# A minibinder against a DUF5050 domain-containing protein from Lachnospiraceae

Target sequence: MDALILTSKISFDGENIFYKNRQSVLTRYNVSRGETTLYENIIARDFCMDEQSIYYVSRTDGGGVYSCDKDGNNKKLIGNVPAMSVTCDADNIYVLAGESGKEIVFSKSGW

Starting binder sequence: MESEDSVEDMYELVLTLVQAFKINPDQAELYIIVGEPLKKVLKKLPEKDEKFSKEYEIMIKILEKIIKAAKEFLS

All structures here are computed, and every effect on binding is a prediction drawn from them, not a measurement.

## Trial 1: M10L + L13Y

M10L + L13Y is predicted to weaken binding greatly. On the binder's first helix, Met10 originally rests against target Tyr29, while Leu13 fits among target Ile17, Tyr19 and Tyr29. The variant has no reliable bound position. A rigid, hydroxyl-bearing ring may fit poorly where leucine sat, although either change could contribute.

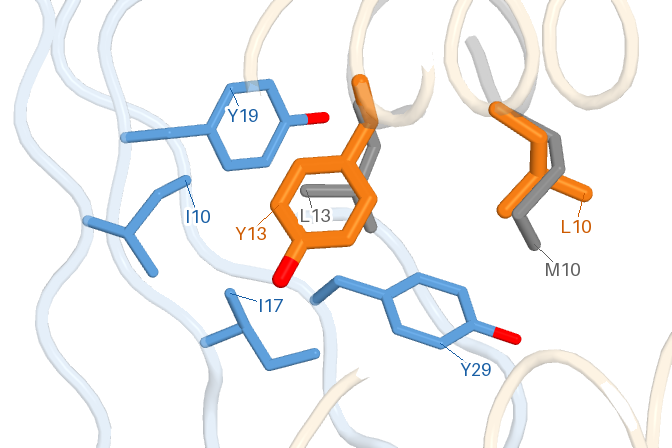
L13Y + M10L overlaid on the earlier pose near target Ile17, Tyr19 and Tyr29, with old side chains gray, new ones orange and target residues blue. These views use one predicted model apiece and draw its polar contacts as dashes; the text goes by what most predictions agree on, which may be fewer bonds.

## Trial 2: M10Y + L13N

The predicted effect of M10Y + L13N is strongly negative, and the binder cannot be placed with confidence. Asparagine brings a polar amide to the hydrophobic patch that Leu13 covered, where shedding water is probably costly. The bulkier residue 10, formerly against target Tyr29, may add to the problem.

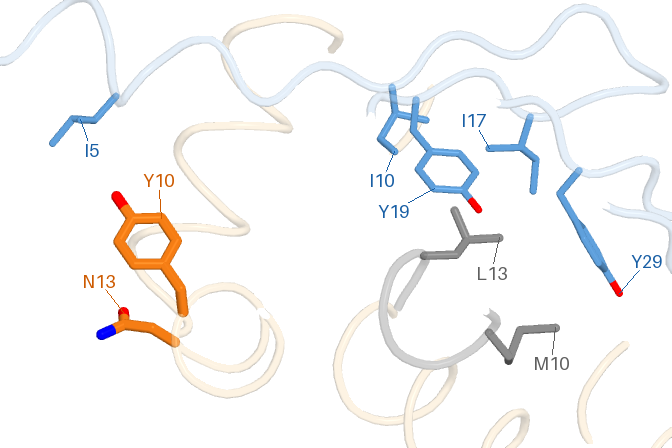
L13N + M10Y overlaid on the earlier pose, with target Ile17, Tyr19 and Tyr29.

## Trial 3: E12S + L13Y

With E12S + L13Y, the design is predicted to bind far worse, again without a dependable pose. Serine lacks the reach and negative charge of binder Glu12, which lay against target Arg22. Tyr13 has now appeared in two such setbacks with different partners, which casts suspicion on it.

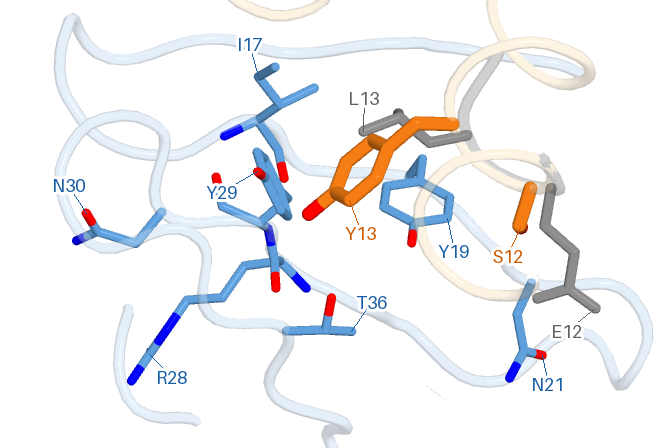
L13Y + E12S overlaid on the earlier pose, with target Ile17, Tyr19, Asn21 and Tyr29.

## Trial 4: Q19Y + V34M

Q19Y + V34M is predicted to be deleterious. Binder Gln19 donated or accepted a hydrogen bond with target Ser8, whereas its tyrosine replacement makes no lasting contact. On the second helix, Met34 keeps valine's contacts with target Phe12 and Ile17 and also reaches Ile10. Binder Leu17 and Ile23 gain contacts with target Ile10 and Thr7, respectively. The extra packing may not repay the lost hydrogen bond, or methionine may fit less well.

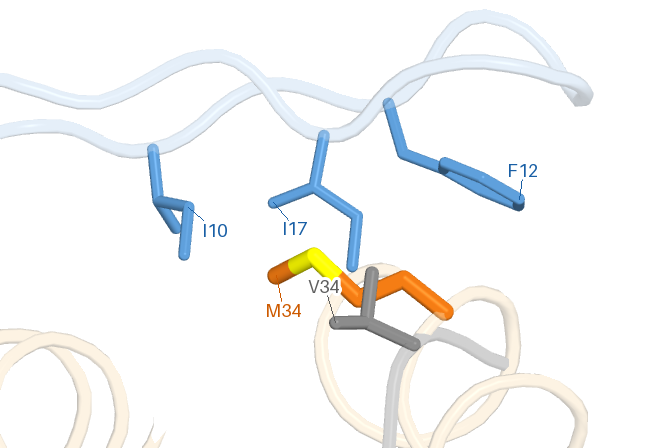
V34M beside target Ile10, Phe12 and Ile17.

## Trial 5: I23M + P37D

I23M + P37D is predicted to strengthen binding. Met23, on the first helix, lies against target Leu6 as isoleucine did. On the second helix, Asp37 packs against target Val31, which proline only grazed. Proline lacks the backbone NH that a helix needs for hydrogen bonding, so its removal may help, but the changes are not separated. Both enter the working design.

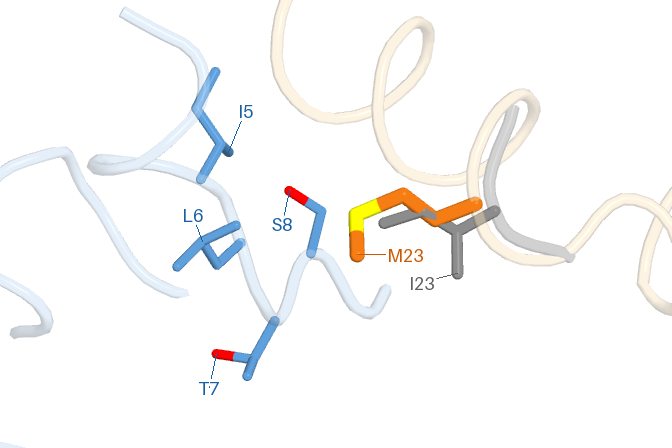
I23M with target Ile5, Leu6, Thr7 and Ser8.

## Trial 6: Q19N + V41T

The pair Q19N + V41T is predicted to be highly deleterious, leaving the bound position uncertain. Binder Gln19 had been resting on target Ile5 and Ser8, and Val41 just brushed target Tyr29 and Val31. Asparagine shortens the reach, and threonine puts a hydroxyl near hydrophobic groups, but such modest contacts hardly explain so large a loss.

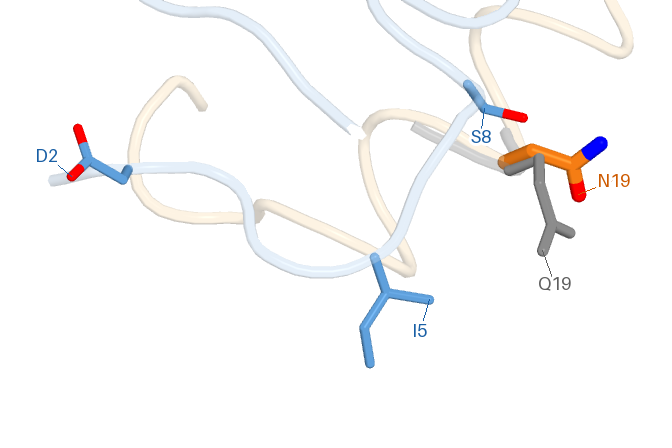
Q19N near target Asp2, Ile5 and Ser8.

## Trial 7: T16V + N24D

For T16V + N24D, the predicted effect is positive, and both changes are kept. Val16, on the first helix, packs against target Ile10 and Tyr19 just as threonine did. Exchanging a hydroxyl for a methyl preserves the shape and plausibly suits these hydrophobic neighbors. Binder loop residue 24 makes no steady target contact before or after, though an indirect contribution remains possible.

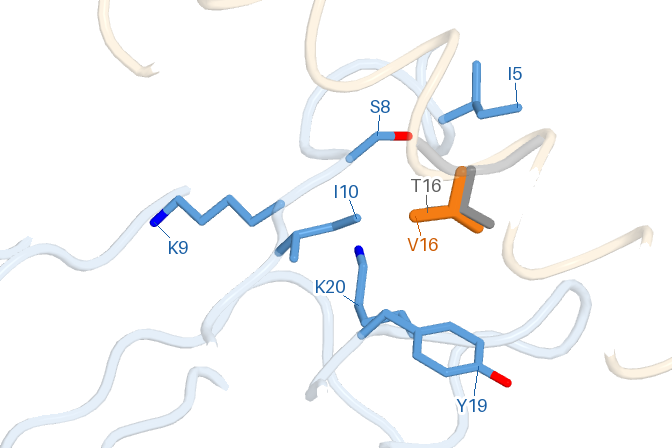
T16V with target Ile10, Tyr19 and their neighbors.

## Trial 8: L13F + V34I

L13F + V34I is predicted to bind much worse than the working design, and no trustworthy pose emerges. Binder Leu13 and Val34 both touched target Ile17, with Val34 also meeting Phe12. Enlarging both may overfill this region. Phenylalanine has no hydroxyl, so polarity alone seems unlikely to explain the difficulties at position 13.

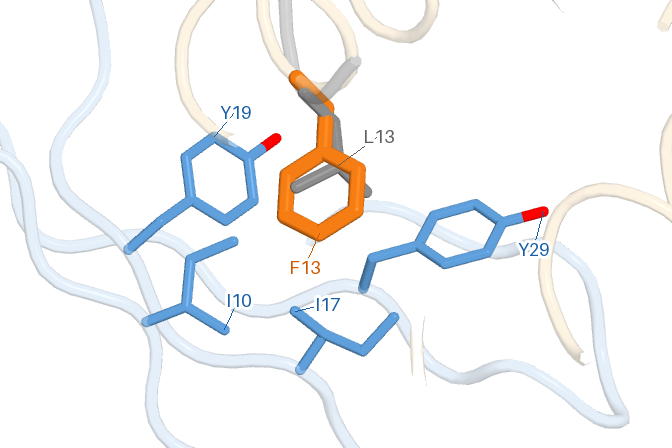
L13F overlaid on the earlier pose, with target Ile10, Ile17, Tyr19 and Tyr29.

## Trial 9: D26S + D37I

D26S + D37I is predicted to be beneficial. Binder Asp37 has only marginal contact with target Phe12 and Val31 in the working design, whereas Ile37 packs against both. A hydrocarbon side chain is probably a better match for them than a carboxylate. Binder Asp9 also gains contact with target Thr36. Loop residue 26 forms no steady target contact in either form, and its share is unknown. Both changes carry forward.

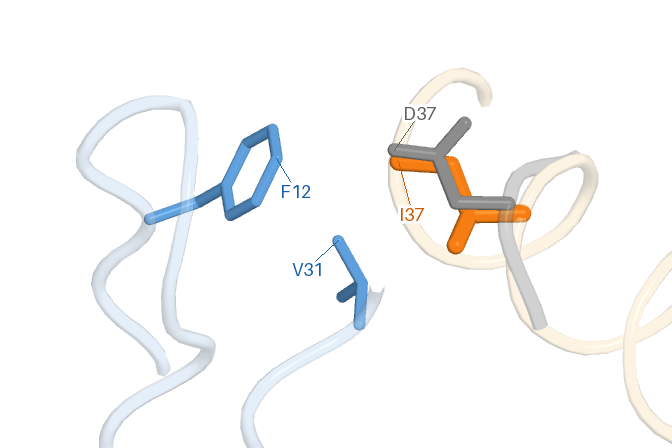
D37I beside target Phe12 and Val31.

## Trial 10: L17F + A20V

Combining L17F + A20V is predicted to weaken binding sharply. Phe17 retains leucine's contact with target Ile10, and Val20 presses on target Ser8, Lys9 and Ile10, a loop that alanine scarcely touched. Meanwhile, binder Leu30 loses target Ile10 and binder Leu38 loses target Tyr29. Added bulk on the first helix may be prying the second away.

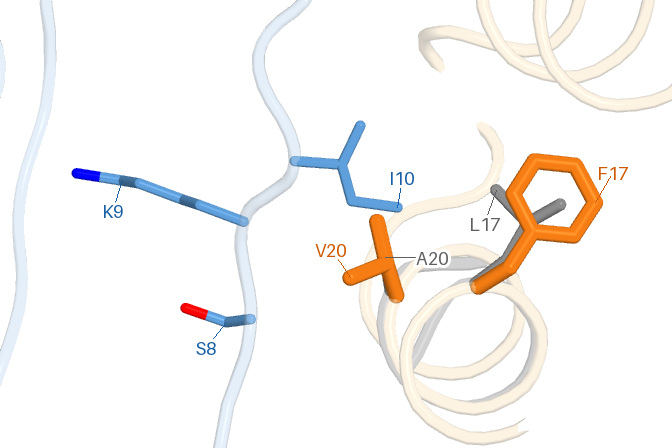
A20V + L17F with target Ser8, Lys9 and Ile10.

## Trial 11: Q19N + K48E

Q19N + K48E is predicted to be neutral, so the working design stands. Binder Gln19 by now only skims target Ile5 and Ser8, and asparagine keeps a faint touch on Ser8. The charge reversal at binder position 48 involves no steady target contact. Asn19 thus appears tolerable here, which points toward V41T in trial 6, although the backgrounds differ.

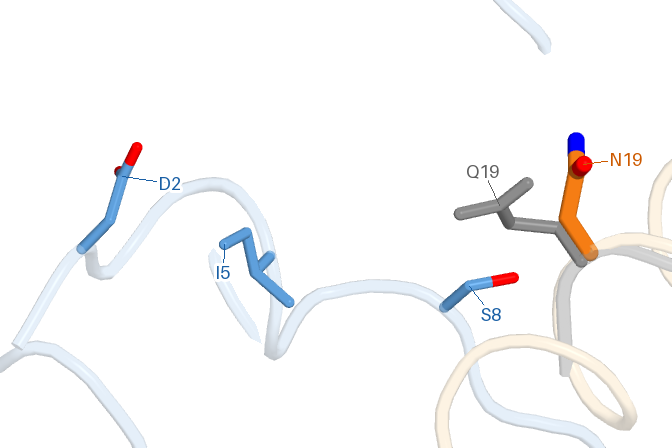
Q19N alongside target Asp2, Ile5 and Ser8.

## Trial 12: A20S + L45R

A20S + L45R leaves predicted binding about the same and is not adopted. Binder Ser20 packs against target Ile10, apparently small enough to fit beside the loop. Arg45 just reaches target Tyr29 and Gly34, where leucine had no steady contact, and binder Met23 regains target Leu6. These peripheral additions bring no evident benefit.

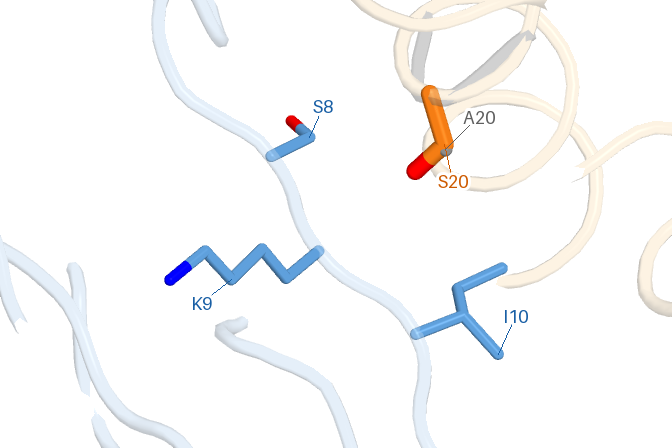
A20S near target Ser8, Lys9 and Ile10.

## Trial 13: M10L + A20G

The predicted effect of M10L + A20G is negligible, and neither change is retained. Binder Leu10 takes over methionine's packing on target Tyr29, while Gly20 only brushes target Ser8. Binder Val16 loses target Ile10, but Tyr31 and Val34 gain it, and Met23 meets target Ile5, so the shifts may cancel. Tolerance of Leu10 further implicates L13Y in trial 1.

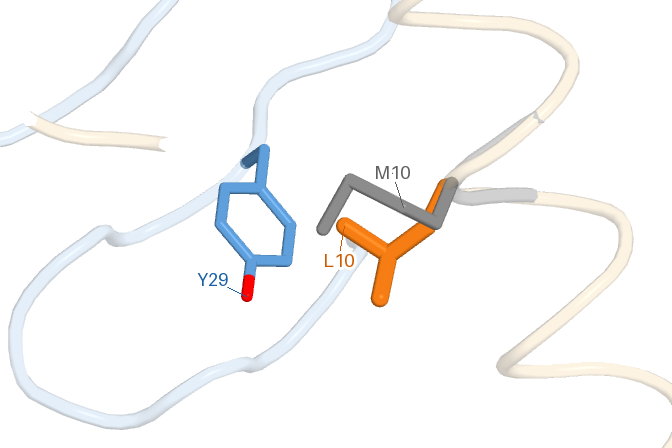
M10L beside target Tyr29.

## Trial 14: D9R + V41M

D9R + V41M is predicted to bind about as well as the working design, which stays unchanged. Binder residue 9 lies against target Thr36 with either charge, suggesting that charge matters little there. Met41 adds target Gly34 to valine's glancing contacts with Tyr29 and Val31, while binder Leu13 loses target Ile17.

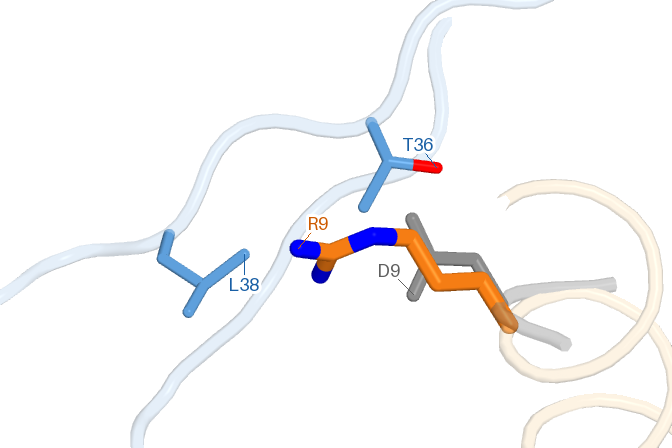
D9R with target Thr36 and Leu38.

## Trial 15: D9L + L13V

D9L + L13V is predicted to be strongly deleterious, with no credible bound arrangement. Valine is hydrophobic, but it may be too short to span target Ile17, Tyr19 and Tyr29 as Leu13 does. Binder position 9, next to target Thr36, has already accepted arginine, so L13V is the likelier cause.

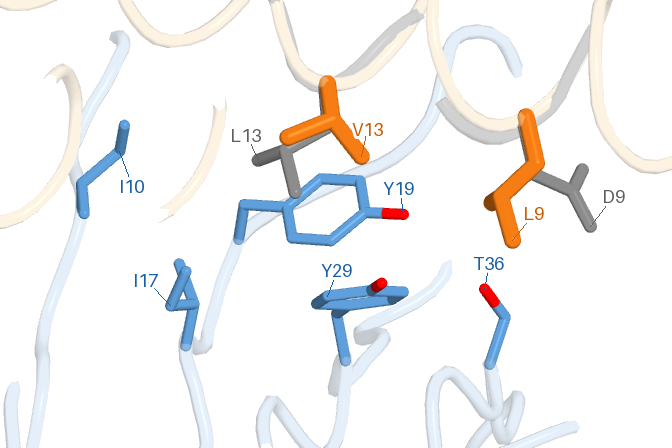
L13V + D9L overlaid on the earlier pose, with target Ile17, Tyr19, Tyr29 and Thr36.

## Trial 16: V16F + A20H

With V16F + A20H, the predicted effect is markedly negative. Phe16 adds target Ser8 to valine's contacts with Ile10 and Tyr19, and His20 packs on Ser8, which alanine merely grazed. The binder shifts: its Tyr31 and Val34 meet target Ile10, and its Gln27 hydrogen-bonds to that residue's backbone. Rings on adjacent helical turns probably crowd the loop, forcing a poorer fit despite the new contacts.

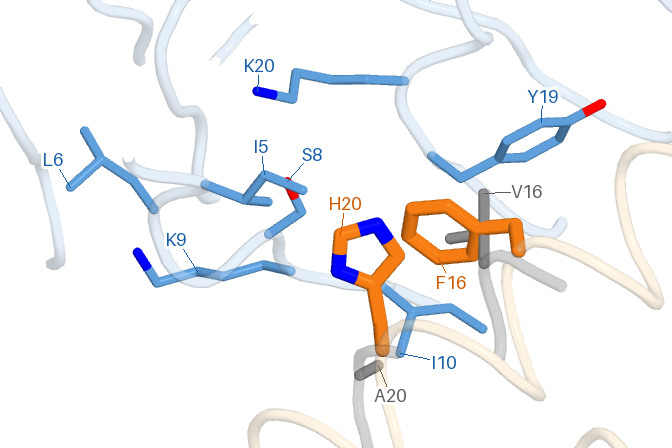
V16F + A20H with target Ser8, Lys9, Ile10 and Tyr19.

## Trial 17: L13F + K22Y

L13F + K22Y is predicted to bind far worse, and its placement is unresolved. Binder Lys22 had no steady target contact, so the likelier culprit is the ring that replaces Leu13 among target Ile17, Tyr19 and Tyr29.

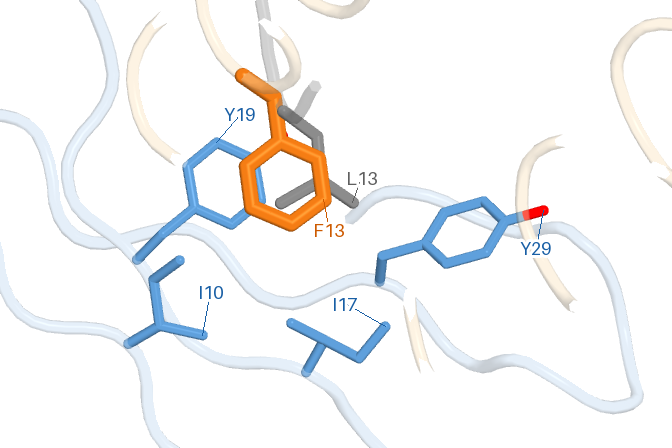
L13F among target Ile10, Ile17, Tyr19 and Tyr29.

## The final design

The best design comes from trial 9 and differs from the start by T16V + I23M + N24D + D26S + P37I. It is predicted to bind far better than the starting binder, with a confidently modeled interface.

Final binder sequence: MESEDSVEDMYELVLVLVQAFKMDPSQAELYIIVGEILKKVLKKLPEKDEKFSKEYEIMIKILEKIIKAAKEFLS

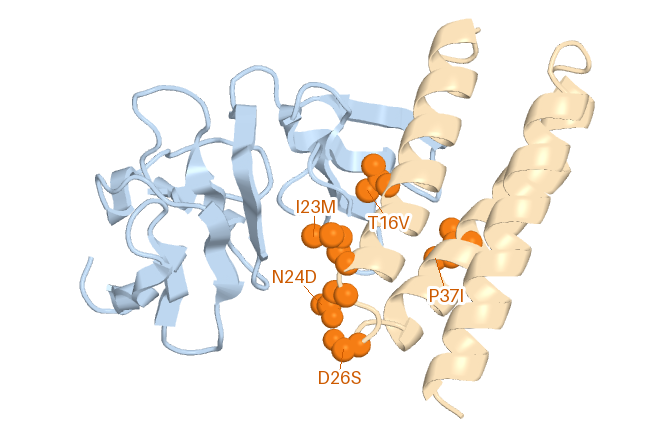
The final complex, with the target pale blue, the binder pale orange and side chains that differ from the start as orange spheres.

## What this target wants

The predictions favor two helices laying medium-sized aliphatic side chains across target Ile10, Phe12, Ile17, Tyr19, Tyr29 and Val31. Binder Leu13 appears central: every variant with an aromatic, polar or shorter residue there loses its reliable pose, though each carries a second change.

On the first helix, the models favor methionine or leucine at position 10 against target Tyr29, with Val16 and Leu17 against Ile10. Binder Glu12 packs on target Asn21 and Arg22 and hydrogen-bonds to the Arg22 backbone. On the second helix, binder Leu30 meets target Ile10, while Ile33, Val34 and Leu38 together cover Phe12, Ile17 and Tyr29. Position 37 fares best with isoleucine against target Phe12 and Val31.

Binder position 20 is best kept small, as alanine, serine or glycine, while positions 9, 45 and 48 appear permissive. The predictions argue against replacing Leu13, enlarging Val34, or adding bulk beside the target loop from Ser8 to Ile10, where new contacts can accompany a worse overall fit.